The target is a sugar phosphate isomerase/epimerase family protein from Anaerococcus.

Target sequence: MKLIGLCSVTFRDKSVDEIVDLAIENGLNYIEWGADIHLPPGDFEKAERIKNICQKNNIFYSYGSYFKYKEDDDINLVLATAEVLGAKDVRIWAKRISSKDISTLEYEKFIRVSKEICDKAKNKNININFENHRKTLTDTTKSAKKLLADIDKDNLYMYWQPQAGNNTSERLEAIDILKDKISNVHVFNWDDEFNRYPLKDARDEWKSYVDKLGDDRAYLLEFVEGDSIEQFREDAKVLKEIIGG

Starting minibinder sequence: MTEKERKETIEATKKILYYIISRTGKGDSAAYYEVMLILDDLKKMSDEELWNSYLKYLGQALA

Backbone model:
Amino acid sequence: MKLIGLCSVTFRDKSVDEIVDLAIENGLNYIEWGADIHLPPGDFEKAERIKNICQKNNIFYSYGSYFKYKEDDDINLVLATAEVLGAKDVRIWAKRISSKDISTLEYEKFIRVSKEICDKAKNKNININFENHRKTLTDTTKSAKKLLADIDKDNLYMYWQPQAGNNTSERLEAIDILKDKISNVHVFNWDDEFNRYPLKDARDEWKSYVDKLGDDRAYLLEFVEGDSIEQFREDAKVLKEIIGG
Amino acid sequence: MTEKERKETIEATKKILYYIISRTGKGDSAAYYEVMLILDDLKKMSDEELWNSYLKYLGQALA
Repeated sequence: MKLIGLCSVTFRDKSVDEIVDLAIENGLNYIEWGADIHLPPGDFEKAERIKNICQKNNIFYSYGSYFKYKEDDDINLVLATAEVLGAKDVRIWAKRISSKDISTLEYEKFIRVSKEICDKAKNKNININFENHRKTLTDTTKSAKKLLADIDKDNLYMYWQPQAGNNTSERLEAIDILKDKISNVHVFNWDDEFNRYPLKDARDEWKSYVDKLGDDRAYLLEFVEGDSIEQFREDAKVLKEIIGG
Repeated sequence: MTEKERKETIEATKKILYYIISRTGKGDSAAYYEVMLILDDLKKMSDEELWNSYLKYLGQALA
């Protein structure tokens, strides 16, 4: 069974129920639940409700937390929320500083804290996932490869997305370098200024990414042009064609 | 301001800030990260500072 879905934050103005209905209407079976709007950490009642509605509708899910290693972030609350939700994958950010700007001392602390986070997550049967993203320690392929190796945990992975500032060749190279640590994939079509376009305009490009990544992971639509439900329906159809055929 | 009113004010401010980003028709996760930083600061503010921040962002959304 192929896992094709969306990030809930594609539609921040929609309720949990509306997001589930949209997934069902488009034949999607996976939702990454965003922690900023749809499931804030510590809302255990809502986590239970989301779990129940997703399971009733045969929808798989993950938890897209915004834990970023700041003093007032609470990883235990994030993991407890994910446990109530029953999510096996949790996204966190690799701090909010570019890899070139972090000091040696802060990097060493980040590695130690990350090992502890992974151990806590493993006790709950949770995988921790970073994401390639500007202004984080995973903002380059080289820095991402290095930190994954330095943390060295078997429940640590990263998501992959088409990062602005990289061309198709650079993106394909990043996939090759990180392949055995890439878990889920965020799917969209944008330029280096974050203008969004229909997925069909990047069909061949995305086919090449999917060919390298394989179909044994979740592909999750995000950043749809115009926040448009109609464009989202088209993008969902295109993505299913790319993966299915 | 009660604890409930503080939470409601912070939640309303979050929605206002996301609306401001959304009306650009673009933005990445870093744009939404800036909202998260603002919300972290709001949680530490006095009642008066929080209310004034809410009014400031509401004014920006209405501009």

Every structure and binding outcome here is predicted by computation, and none is measured.

## Round 1: Positions 18 and 28

Problem: What do Tyr18→Gln in the binder's first helix and Asp28→Ser in its loop do together?

Solution: The pair is disfavored by the calculation, so the starting design remains the reference, the best so far. Tyr18 lies against the target's Arg12, Asp36 and Ile37 and hydrogen-bonds to that aspartate, while Asp28 forms a salt bridge with target Arg134. The variant gives up both a ring and a charge, but it cannot be placed reliably on the target, and the two effects are not separated here.

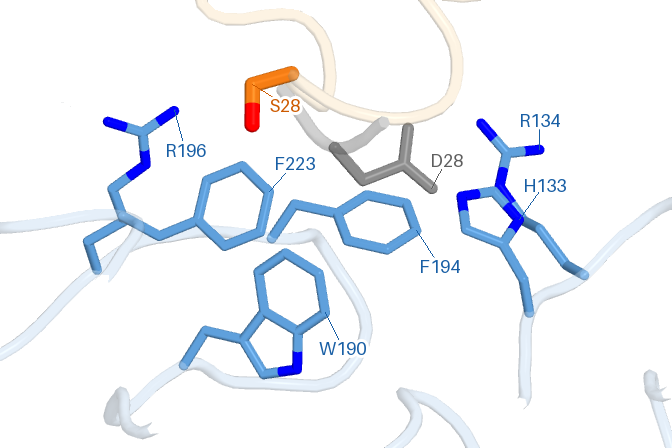
Asp28→Ser, with the old side chain gray, the new one orange, and target residues including Arg134, Trp190 and Phe194 blue. In every panel, a dashed line is a polar contact in that particular model; some don't hold up in repeat predictions, and the text doesn't count them.

## Round 2: Positions 28 and 33

Problem: How does the binder fare with Asp28→His and, in its second helix, Tyr33→Met?

Solution: It comes out behind in the prediction. Tyr33 rests against the target's Lys68, Trp93 and Arg96, a patch that plausibly suits a flat ring. Methionine has no ring, and histidine lacks the negative charge that pairs with target Arg134. Either could matter, since the variant's own contacts are uncertain.

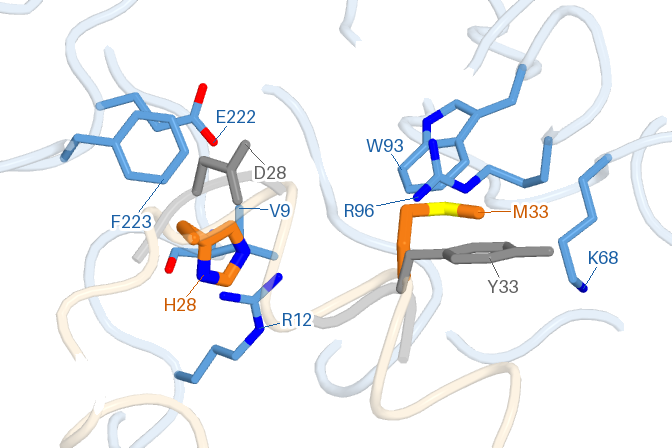
Asp28→His and Tyr33→Met, shown with target residues including Lys68, Trp93 and Arg96.

## Round 3: Position 14

Problem: What comes of Lys14→Arg in the binder's first helix?

Solution: The prediction is about level, and the reference is retained. Arginine keeps lysine's positive charge and its contact with target Ile37, but not its hydrogen bond to the backbone of target Asp36. Binder Ser29 also loses touch with target Trp93. Neither lost interaction appears essential.

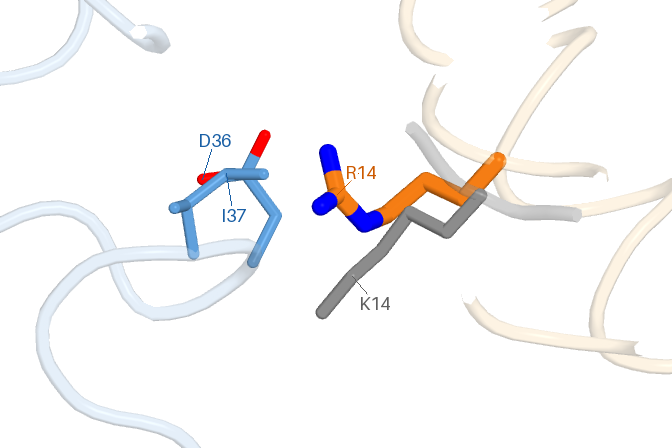
Lys14→Arg beside the target's Asp36 and Ile37.

## Round 4: Position 22

Problem: How does Ser22→Arg, further along the same helix, affect the design?

Solution: The mutation is expected to hurt. Ser22 only grazes target Asp227. An arginine might in principle pair with that acid, but no dependable binding arrangement emerges. Its bulk may be hard to fit, although the contacts do not establish a cause.

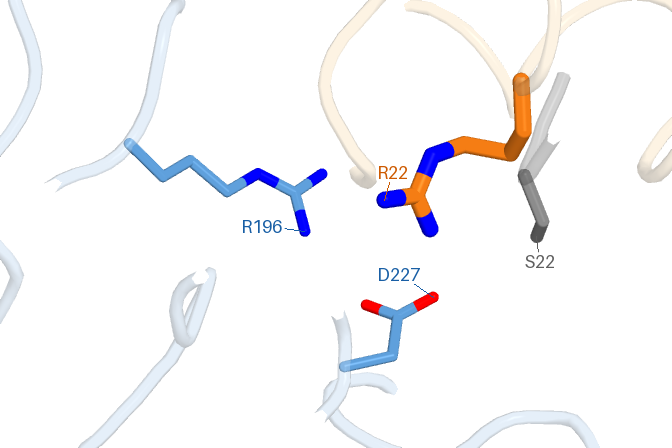
Ser22→Arg with the target's Arg196 and Asp227.

## Round 5: Positions 29 and 40

Problem: What happens with Ser29→Ala and Asp40→Glu, both in the binder's second helix?

Solution: The result is a predicted loss. Ser29 sits against the target's Trp93 and His133, and Asp40 makes a salt bridge to target Lys68. One mutation removes a hydroxyl and the other lengthens an acid by one carbon. Modest as they seem, together they leave the binder's placement in doubt.

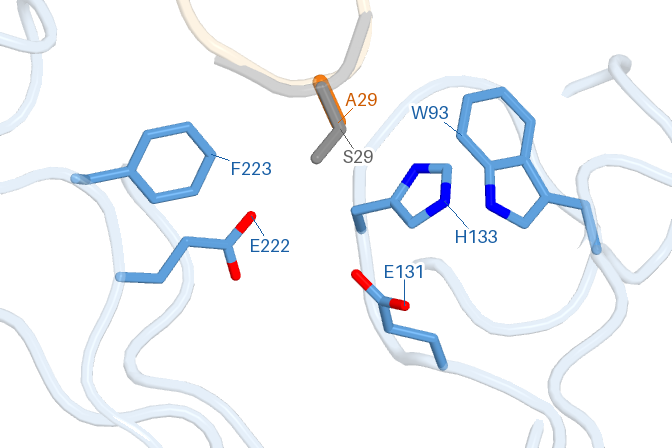
Ser29→Ala among target residues including Trp93, Glu131 and His133.

## Round 6: Position 28

Problem: What does the binder's Asp28→Ser do on its own?

Solution: It is disfavored by the calculation. Besides pairing with target Arg134, Asp28 nestles against the target's Trp190 and Phe194. Serine is shorter and neutral, and the variant has no convincing fit. The salt bridge is probably an anchor, and this mutation could account for round 1 without any contribution from Tyr18→Gln.

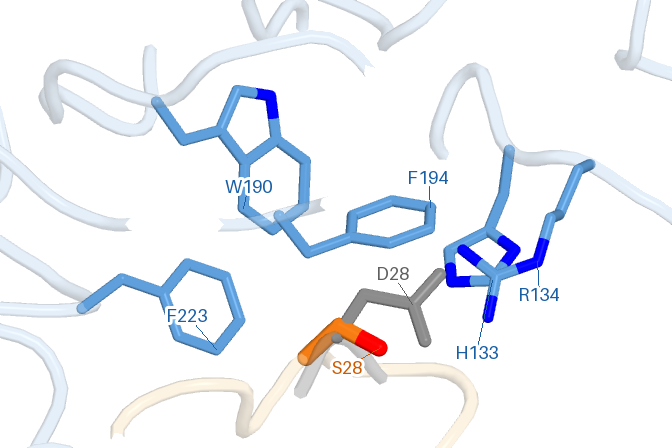
Asp28→Ser with the target's His133, Arg134, Trp190, Phe194 and Phe223.

## Round 7: Positions 26 and 30

Problem: Where do Lys26→Ile in the binder's loop and Ala30→Gln in its second helix leave the design?

Solution: They put it behind in the prediction. Lys26 lies along the target's Phe194 and Asn195, and Ala30 touches target Arg134. Isoleucine replaces a flexible, charged chain with a branched, oily one, and glutamine needs more room than alanine. Without a trustworthy model of the complex, neither can be singled out.

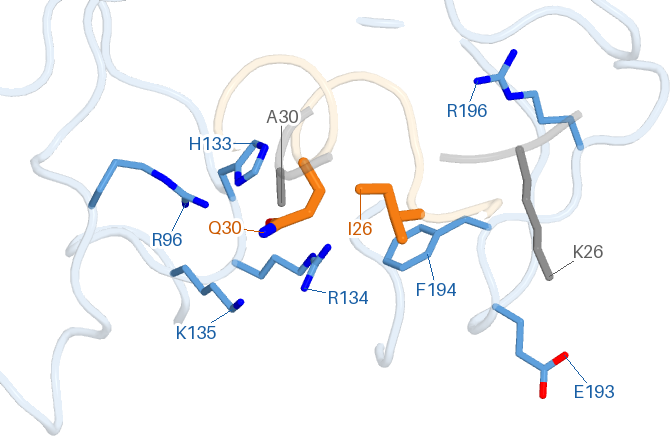
Lys26→Ile and Ala30→Gln near target residues including Arg96, Arg134 and Phe194.

## Round 8: Position 44

Problem: What is the effect of Lys44→Gly in the binder's second helix?

Solution: This is a predicted loss. Lys44 makes only glancing contact with target Asp72, which hardly explains why the variant's position becomes uncertain. Glycine tends to destabilize helices, and removing a positive charge near an acidic patch may also count.

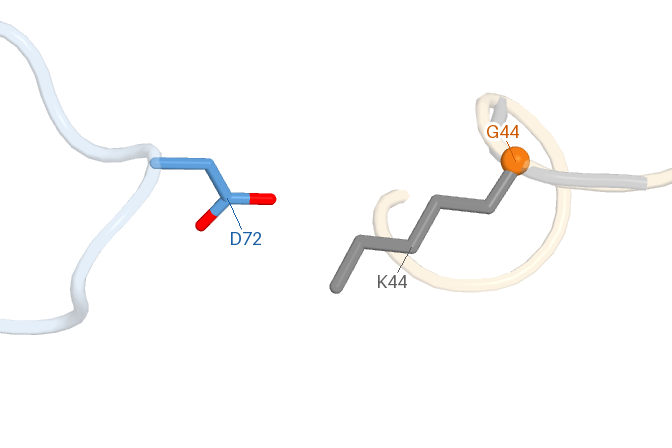
Lys44→Gly with the target's Asp72.

## Round 9: Position 40

Problem: How does the binder respond to Asp40→Glu alone?

Solution: The calculation disfavors it. Asp40 pairs with target Lys68 while lying close to the target's like-charged Asp72 and Asp73. A longer acid might upset that balance, though the new contacts cannot be read with confidence. Because this mutation could explain round 5, the effect of Ser29→Ala remains open.

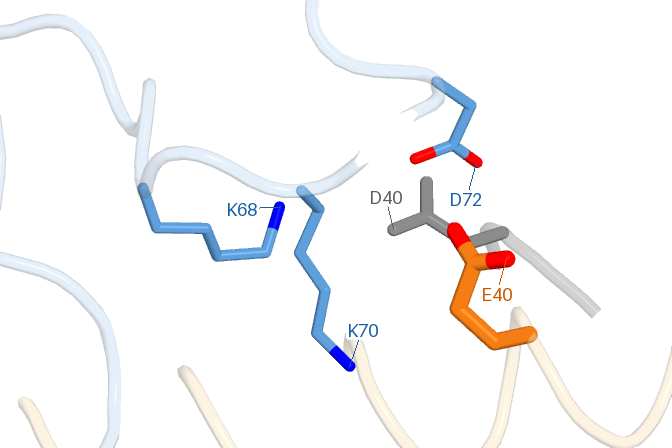
Asp40→Glu beside the target's Lys68, Lys70 and Asp72.

## Round 10: Positions 26 and 29

Problem: What follows from combining Lys26→Thr and Ser29→Leu in the binder?

Solution: The combination is expected to hurt, and it yields no well-defined complex. Threonine may fall short of the target's Phe194 and Asn195, which lysine reaches. Leucine may crowd the target's Trp93 and His133, where the small serine fits. The two possibilities cannot be told apart.

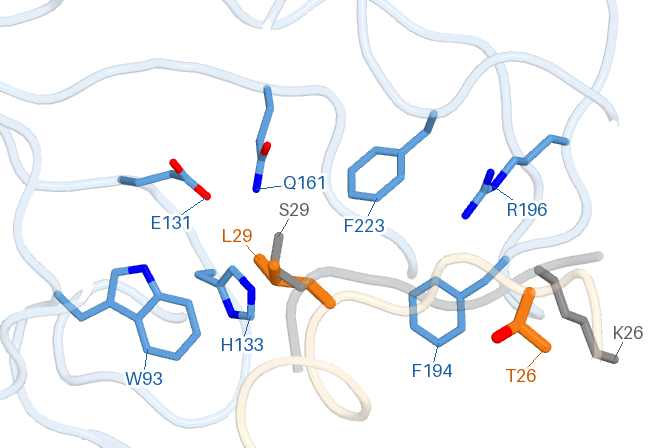
Ser29→Leu and Lys26→Thr with target residues including Trp93, His133 and Phe194.

## Round 11: Positions 14 and 44

Problem: How does a binder with Lys14→Glu and Lys44→Gly compare with the reference?

Solution: It comes out behind in the prediction, with its placement unresolved. Lys14 donates a hydrogen bond to the backbone of target Asp36, whereas glutamate would bring a negative charge toward that acid. Repulsion is plausible, but Lys44→Gly is already disfavored alone, so the cost of the charge reversal is unknown.

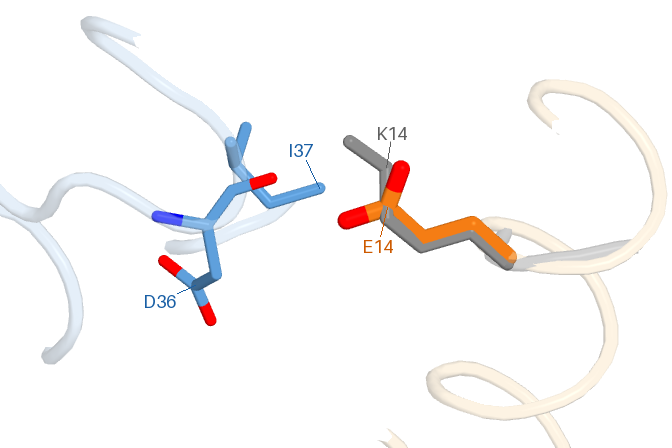
Lys14→Glu next to the target's Asp36 and Ile37.

## Round 12: Positions 33 and 36

Problem: What do Tyr33→Phe and Met36→Trp do in the binder's second helix?

Solution: They leave the prediction essentially unchanged, and neither is carried forward. Phenylalanine keeps tyrosine's contacts with the target's Lys68, Trp93 and Arg96, suggesting that the hydroxyl is dispensable. Tryptophan touches target Tyr66 as methionine does and also reaches Lys68, with no net benefit for the pair.

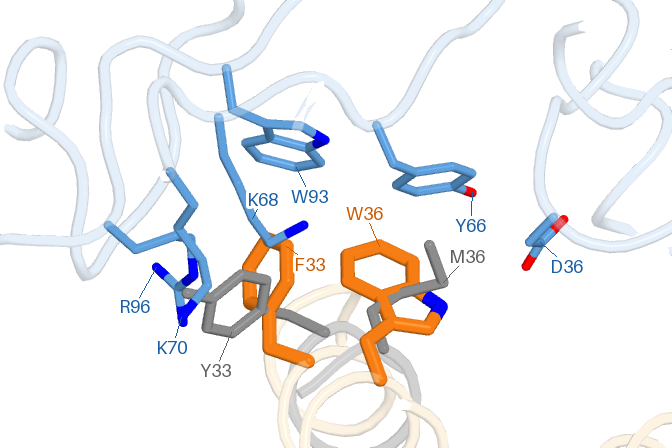
Tyr33→Phe and Met36→Trp with target residues including Tyr66, Lys68, Trp93 and Arg96.

## Round 13: Positions 28 and 33

Problem: What if the binder carries Asp28→Asn and Tyr33→Asn?

Solution: A predicted loss follows, and the bound arrangement is unclear. At position 28, asparagine keeps roughly aspartate's shape but cannot form the salt bridge to target Arg134. At position 33, it removes the ring that meets the target's Lys68, Trp93 and Arg96. This fits a need for the charge, the ring or both.

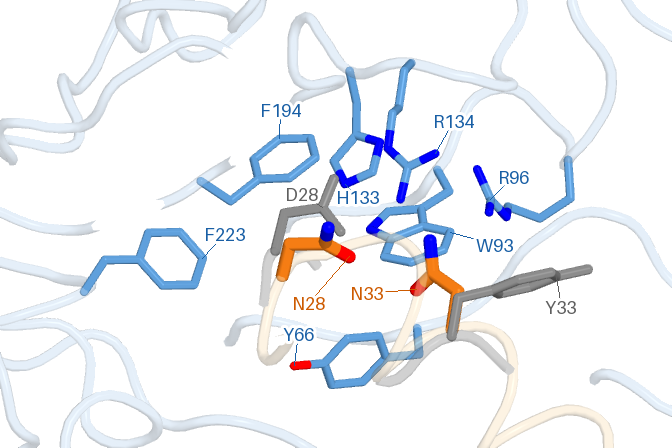
Tyr33→Asn and Asp28→Asn among target residues including Trp93, Arg96 and Arg134.

## Round 14: Positions 27 and 36

Problem: How do Gly27→Ala in the binder's loop and Met36→Leu in its second helix fare?

Solution: The pair comes out ahead in the prediction and becomes the reference. Ala27 preserves glycine's backbone hydrogen bond to target Arg196 and may make the loop less floppy. Leu36 keeps the contact with target Tyr66 and adds one with the target's Asp36. A steadier loop and snugger packing are both plausible, but neither mutation is tested alone.

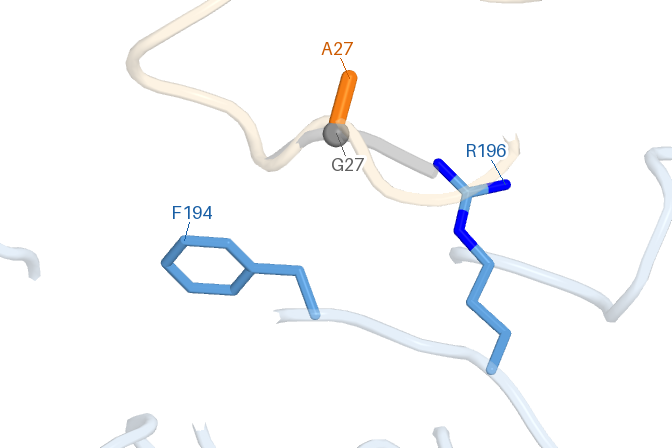
Gly27→Ala with the target's Phe194 and Arg196.

## Round 15: Positions 14 and 30

Problem: What happens when Lys14→Arg and Ala30→Asn are added to this binder?

Solution: They are favored by the calculation, and both join the reference. Ala30 by now only brushes the target's Trp93, Arg96, His133 and Arg134, whereas asparagine hydrogen-bonds to Arg96 and rests against Arg134. Arg14 again keeps target Ile37 and gives up the backbone hydrogen bond. Since that swap is neutral in round 3, Asn30 is the likelier source of the gain, though the background differs.

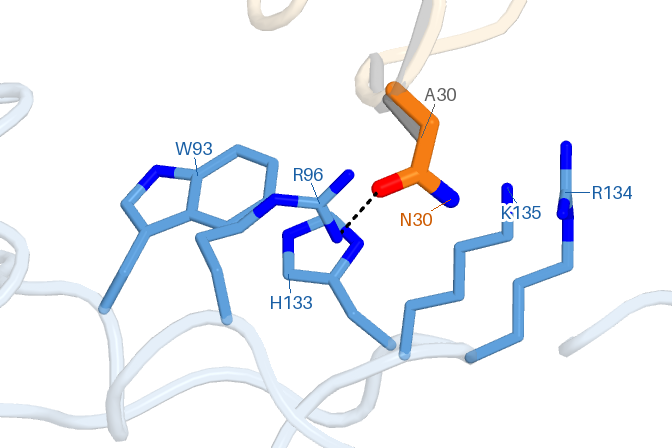
Ala30→Asn with target residues including Trp93, Arg96 and Arg134.

## Round 16: Position 26

Problem: What does Lys26→Tyr do in the binder's loop?

Solution: It brings a large predicted loss. Lysine contacts the target's Phe194 and Asn195, and although a ring might seem a good partner for phenylalanine, the variant finds no reliable fit. Every design that replaces Lys26 falls behind, suggesting that a slender, flexible or positive side chain matters here.

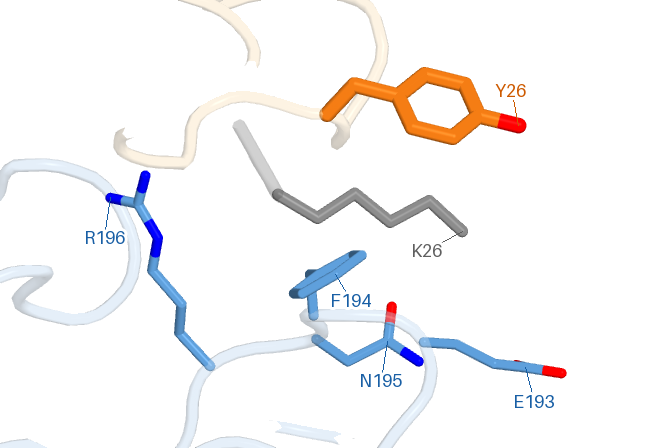
Lys26→Tyr beside the target's Glu193, Phe194, Asn195 and Arg196.

## Round 17: Position 36

Problem: How does Leu36→Trp in the binder's second helix compare?

Solution: It is expected to hurt, so leucine stays. Both side chains touch the target's Asp36 and Tyr66, and the differences appear elsewhere. Binder Ser29 gains contact with target His133, but binder Tyr33 loses target Trp93 and binder Glu34 loses its salt bridge to target Arg96. The bulky ring may shift the helix in this setting, although it is tolerated in place of methionine alongside Phe33 in round 12.

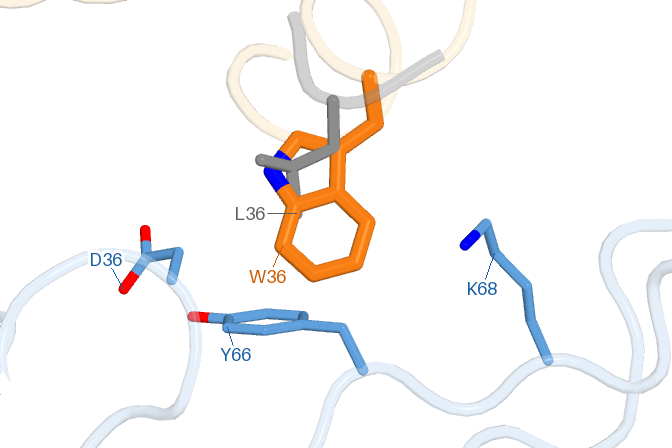
Leu36→Trp with the target's Asp36, Tyr66 and Lys68.

## Round 18: Position 34

Problem: What comes of Glu34→Asp in the binder's second helix?

Solution: The predicted gain is large, and the mutation is kept. Both acids form a salt bridge with target Arg96, and with aspartate in place, binder Asn30 also packs against that arginine. The shorter acid may hold Arg96 in a more suitable position, but so small a change in contacts does not fully explain the size of the gain.

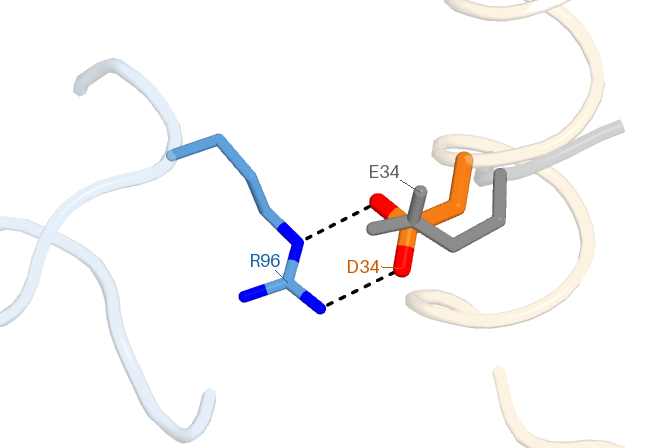
Glu34→Asp beside the target's Arg96.

## What this target wants

The best design carries Lys14→Arg, Gly27→Ala, Ala30→Asn, Glu34→Asp and Met36→Leu. It comes out far ahead of the start in the prediction, with a confidently modelled interface.

Final sequence: MTEKERKETIEATRKILYYIISRTGKADSNAYYDVLLILDDLKKMSDEELWNSYLKYLGQALA

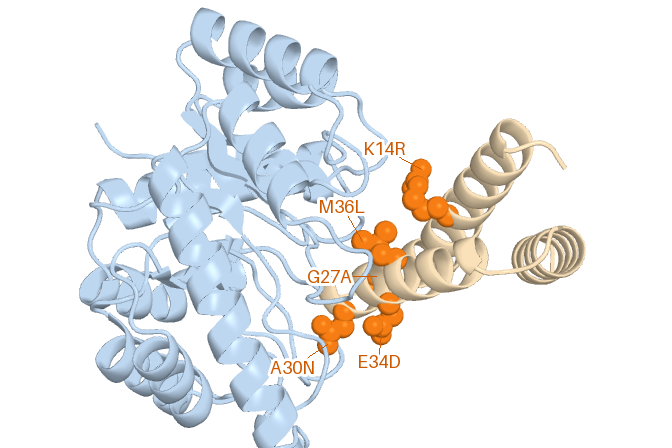
The whole final complex, with the target pale blue, the binder pale orange and the side chains that differ from the start as orange spheres.

In the binder's loop, the predictions favor Asp28 paired with target Arg134, Lys26 against target Phe194, and a small residue at 27 whose backbone bonds to target Arg196.

In the second helix, they favor a cluster around target Arg96: a short acid at 34, an aromatic ring at 33, and asparagine at 30, which in the final model hydrogen-bonds to the backbone of target Arg134. Leucine is preferred to tryptophan at 36, against target Tyr66, and aspartate to glutamate at 40, opposite target Lys68.

In the first helix, either lysine or arginine serves at 14. Binder Tyr18 and Ser29 remain in contact with the target, though neither is tested alone.

The predictions argue against removing the charge at 28, and against tyrosine at 26, arginine at 22 or glycine at 44. They also favor attention to length as well as charge: at both 34 and 40, the acid that is one carbon shorter comes out ahead.